Biochemist: This site on a tetratricopeptide repeat-containing protein from Nitratireductor mixes greasy helical surface with many arginines. How does a minibinder cover the one while satisfying the other?

The target: MRPHINGPASGTVPPASLGPTFDLRWRTLTEEANALYRGGDTASARKCYEAALSEAERLLDAVAAEHDARPAPIIYNVSCHNLAELARALGENAEAEAYCRRAYERLLAVAQNPASPLELRISCVRNLRNALAELTVRLNERHAPPGELDRIVEPVRNAAFSVFRIARHAELARDNCPHCPLS

The starting binder: MLKGMSKEEREEAEFQKVLDKMEEAFAAGDLEALKKLREQAIEMLDPDEYEKYSEFFFFFDDEEFKELVYGER

Structural biologist: Its first, third and fourth helices make the contacts. All structures here, and all verdicts on binding, are computed rather than measured. Each trial is compared with the incumbent, the best design so far.

Biochemist: Take the binder mutations E23Q and F56K together. E23 pairs with target R165 and touches F161; F56 lies against target A160, F161 and F164.

Structural biologist: The pair ranks far worse, with no reliable binding arrangement predicted. Losing a salt bridge or putting charge into a hydrophobic patch could each be responsible.

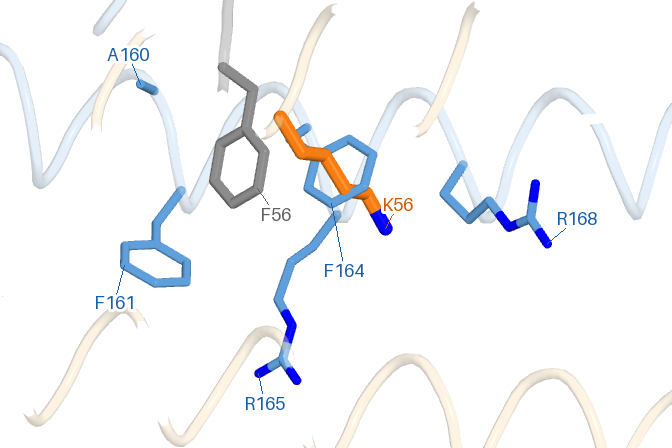
F56K, laid onto the earlier pose near target A160, F161 and F164, with the old side chain gray, the new one orange and target residues blue. Each close-up shows one of several predicted models, with close polar atoms joined by dashes; some don't hold up in repeat predictions, and the text doesn't count them.

Biochemist: What about Y70R? That fourth-helix tyrosine touches target L149 and hydrogen-bonds to D150.

Structural biologist: It ranks about the same and is not kept. Arginine only grazes target N140, so the tyrosine's contacts seem dispensable.

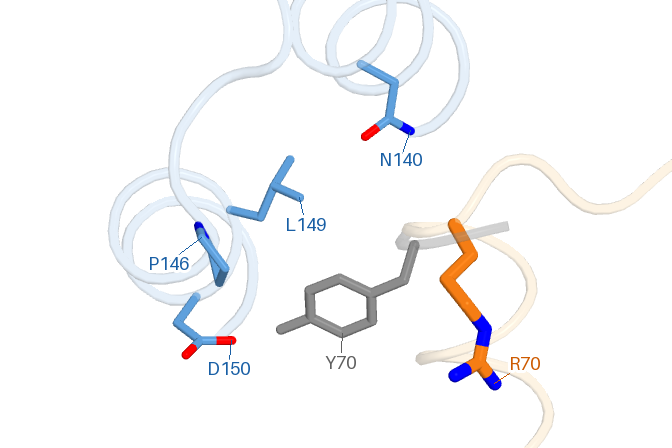
Y70R with target N140, L149 and D150.

Biochemist: And Q16E, where the first-helix glutamine hydrogen-bonds to target R165?

Structural biologist: This ranks better and becomes the incumbent. Glutamate forms a salt bridge with R165, joining binder D20 and E23. Adding charge at nearly the same size probably suits that arginine.

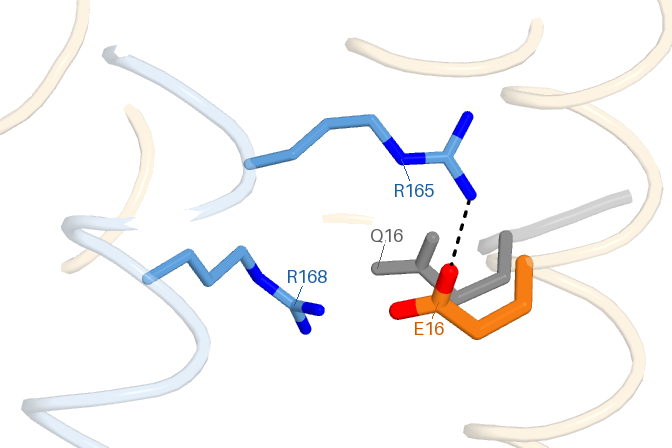
Q16E with target R165 and R168.

Biochemist: F57Y adds a hydroxyl to a third-helix ring resting on target F164.

Structural biologist: It ranks far worse. The ring still meets F164, but binder L19 loses that contact and binder F26 moves off target R157. Perhaps the hydroxyl is poorly accommodated and disturbs the surrounding packing.

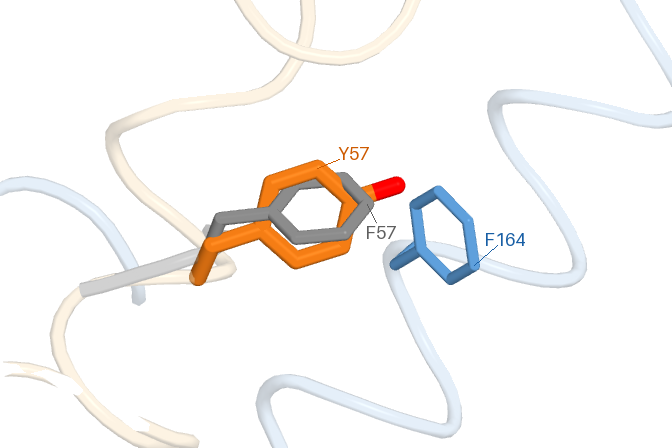
F57Y with target F164.

Biochemist: How does L19K fare? The first-helix leucine sits against target F161, F164 and R165.

Structural biologist: Far worse in rank. Lysine finds no stable partner and the binder shifts position. A positive charge likely fits badly between aromatic rings and an arginine.

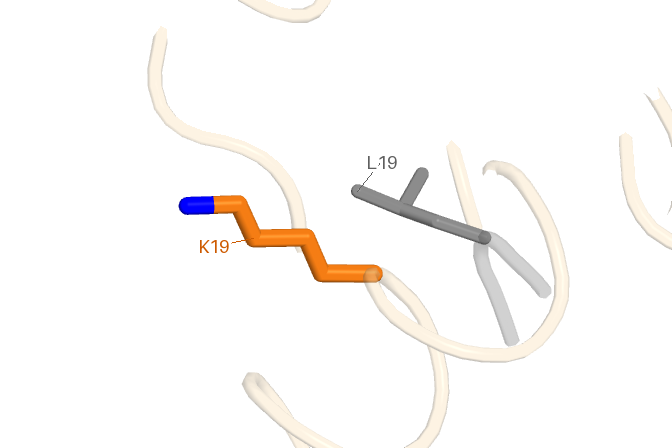
L19K, with the old binder laid onto the new pose and no target residue close enough to draw.

Biochemist: Consider E23Y with L45Y. E23 has its contacts with target F161 and R165, while L45, in a loop, brushes target R168.

Structural biologist: Together they rank far worse, and the model settles on no dependable pose. Both variants replacing E23 suffer, which hints that it matters, but each carries a second mutation.

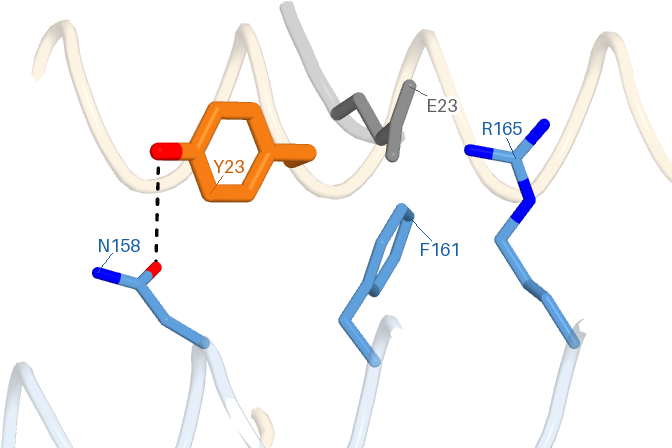
E23Y with target N158, F161 and R165.

Biochemist: D20S changes a first-helix acid that also pairs with target R165.

Structural biologist: That ranks worse. Serine keeps a hydrogen bond to R165, but the salt bridge is gone. As at binder position 16, a charged partner appears preferable to a neutral one.

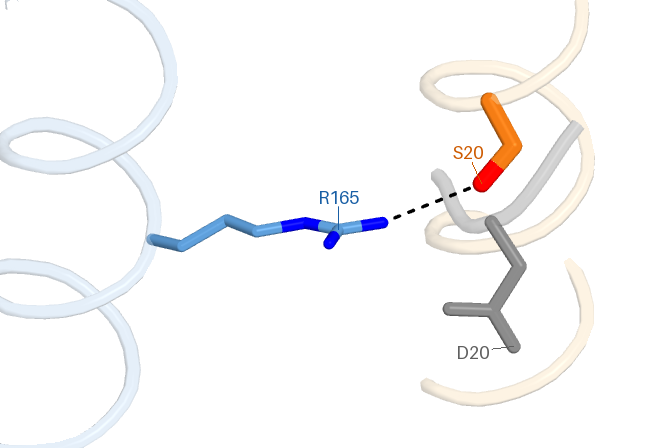
D20S with target R165.

Biochemist: What if the ring on target F164 becomes aliphatic, through F57L?

Structural biologist: The design ranks worse, though the drop is smaller than with tyrosine. Leucine makes no consistent target contact. Phenylalanine seems to supply the reach without the polar tip.

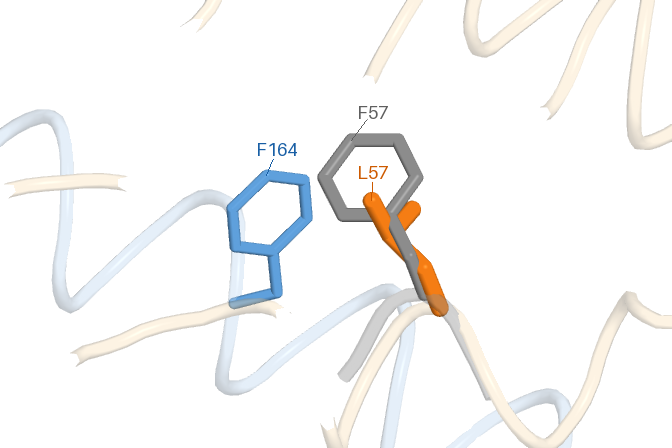
F57L with target F164.

Biochemist: E49F replaces a third-helix glutamate that forms a salt bridge with target R168.

Structural biologist: It ranks better, so the incumbent now carries Q16E and E49F. The ring lies against target F164, R168 and E171. Covering the aromatic patch and the nonpolar stretches of those charged side chains plausibly outweighs the lost ion pair.

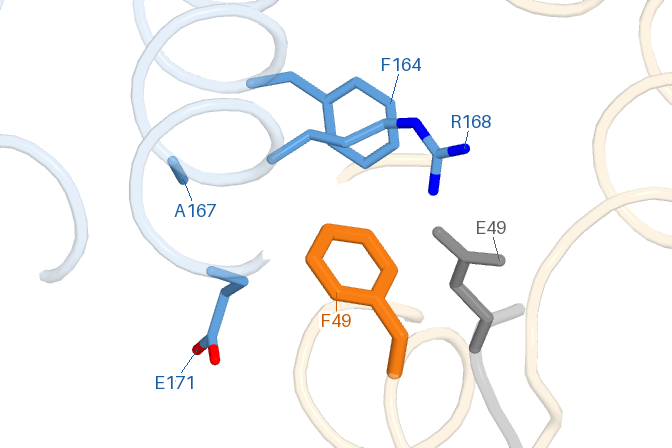
E49F with target F164, R168 and E171.

Biochemist: And F56M? In the incumbent, this ring nestles among target I122, V125, A160, V163 and F164.

Structural biologist: Methionine ranks far worse. It retains those contacts except A160, which hardly explains so large a drop. The pocket may need a broad, rigid ring.

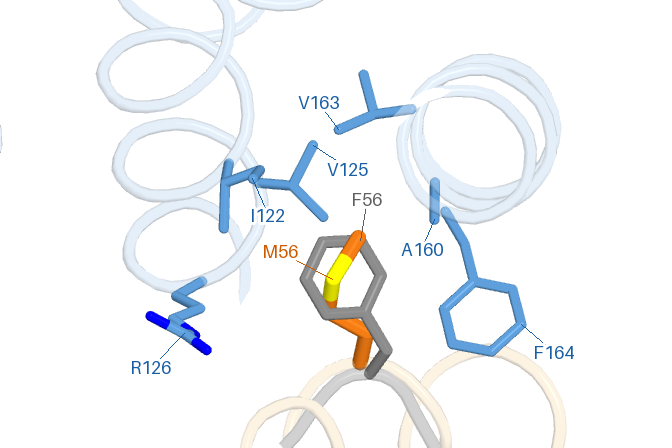
F56M with target I122, V125, A160, V163 and F164.

Biochemist: K52R alters a third-helix lysine that pairs with target E171 and has a backbone hydrogen bond with target R126.

Structural biologist: The ranking is essentially unchanged, and lysine stays. Arginine preserves both interactions, so either positive side chain seems to serve.

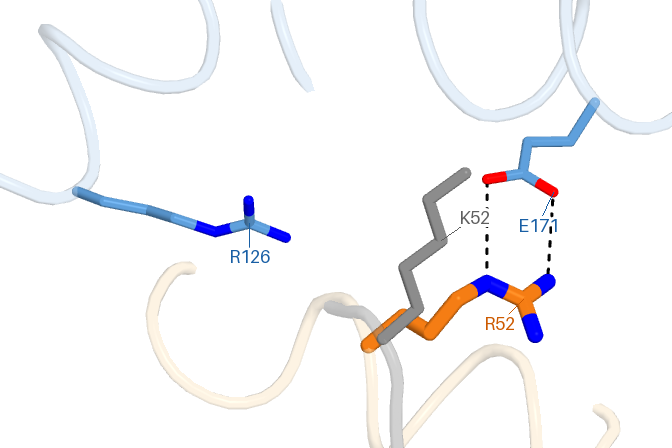
K52R with target R126 and E171.

Biochemist: What of L68I? This fourth-helix leucine touches target L132 and A133, with a backbone hydrogen bond to T136.

Structural biologist: It ranks level with the incumbent and is set aside. Isoleucine loses L132 but keeps the rest, suggesting some tolerance for shape here.

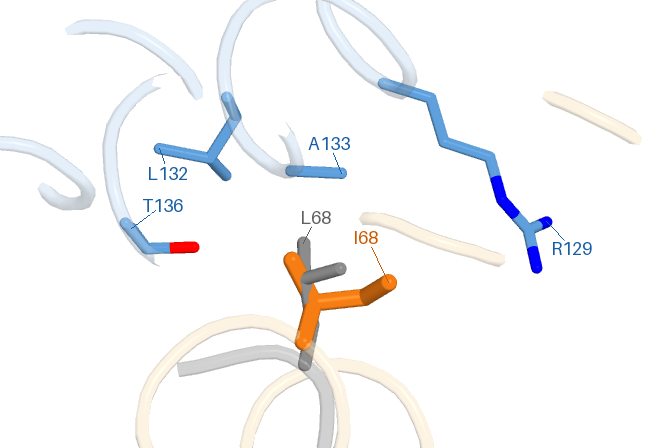
L68I with target L132, A133 and T136.

Biochemist: K52Y puts a ring in place of the lysine facing target E171 and R126.

Structural biologist: Tyrosine ranks worse. It keeps the backbone bond and leans on R126, but gives up the salt bridge to E171. Since arginine is tolerated, positive charge is probably what counts.

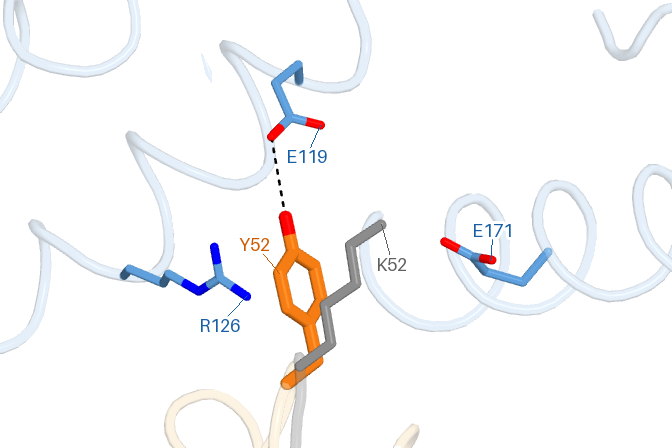
K52Y with target R126 and E171.

Biochemist: Now F26L with F59W. F26, in the first helix, touches target R157 and F161; F59, in the third, meets target V125, L128, R129, V156 and A160.

Structural biologist: The combination ranks better, and both join the incumbent. Leucine keeps the contacts at position 26. Tryptophan leaves V125 but reaches target L132 and R157, with a backbone hydrogen bond to the latter, while binder L31, L34 and F60 also settle against R157. The larger ring may fill the groove more fully, but neither mutation is tested alone.

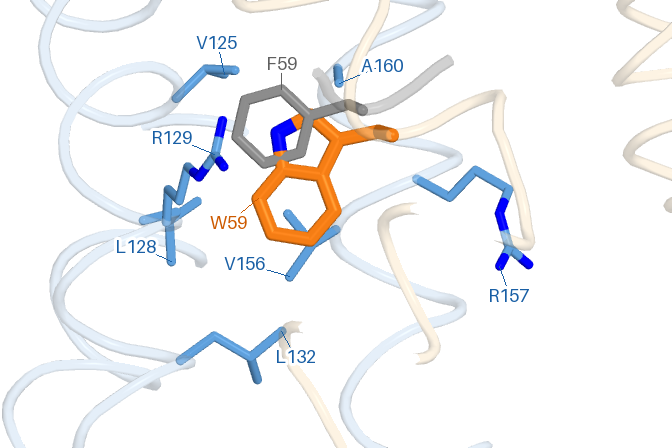
F59W with target L128, R129, L132, V156, R157 and A160.

Biochemist: L31D changes one of those second-helix leucines on target R157.

Structural biologist: Its rank is about even, so leucine remains. Aspartate forms a salt bridge with R157, but binder L34, W59 and F60 stop packing against that arginine. The gain and losses may cancel.

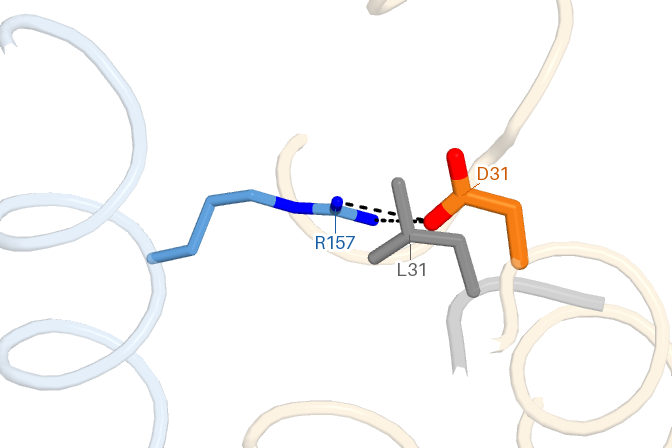
L31D with target R157.

Biochemist: How about L45F, where the loop leucine only skims target F164 and R168?

Structural biologist: This one ranks worse. The ring does pack against F164, and new salt bridges appear elsewhere, although binder L68 loses target L132. The contacts offer no clear explanation.

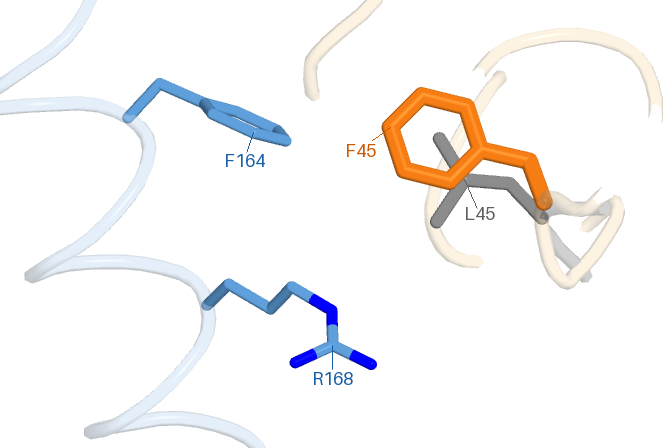
L45F with target F164 and R168.

Biochemist: Take L34F with K52R. L34 rests on target R157, and K52 still engages target E171 and R126.

Structural biologist: They rank far worse. R52 keeps both interactions, while F34 touches target F161 instead of R157, and binder E23 loses F161. K52R alone is neutral in an earlier incumbent, so crowding by F34 is the likelier cause, though it is not isolated.

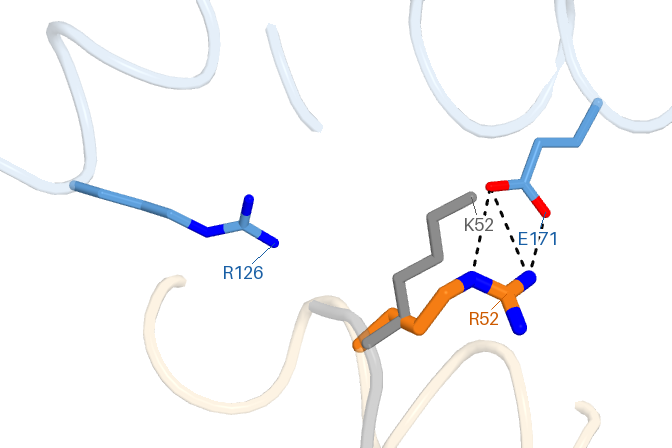
K52R with target R126 and E171.

Biochemist: And W59S? The tryptophan spans target L128, R129, L132, V156, R157 and A160.

Structural biologist: Serine ranks far worse. It scarcely reaches R157, and binder L68 and V69 lose contacts too. Emptying the groove probably also loosens the fourth helix's hold.

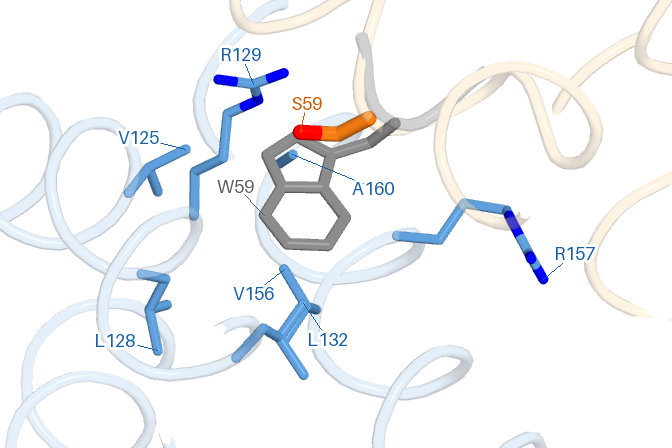
W59S with target L128, R129, L132, V156, R157 and A160.

Biochemist: Which design comes out best overall?

Structural biologist: The one carrying Q16E, F26L, E49F and F59W. It ranks far better than the start, and its interface is predicted with confidence.

Its sequence: MLKGMSKEEREEAEFEKVLDKMEEALAAGDLEALKKLREQAIEMLDPDFYEKYSEFFFWFDDEEFKELVYGER

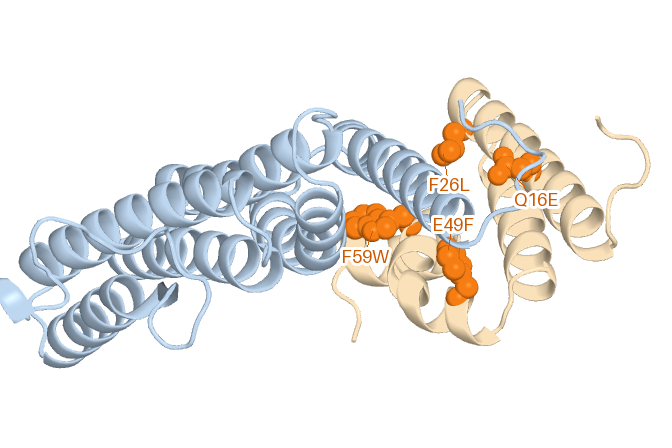
The final complex, with the target pale blue, the binder pale orange and the side chains of Q16E, F26L, E49F and F59W as orange spheres.

Biochemist: So what does this target want from a binder?

Structural biologist: The predictions favor an aromatic center with matched charges around it. On the binder, that means phenylalanine at 56 for the pocket by target V125 and A160, phenylalanine at 49 and 57 against target F164, and a large ring at 59 in the groove by target L128 and V156. Leucine at 19 covers target F161. Acids at 16 and 20, and probably 23, suit target R165, while lysine or arginine at 52 suits target E171. Binder positions 31, 68 and 70 tolerate the changes tried.

The predictions disfavor a positive charge at 19, a hydroxyl on the ring at 57, and shrinking the rings at 56, 57 or 59. They also discourage neutral residues at 20 or 52, and added bulk at 45 and possibly 34.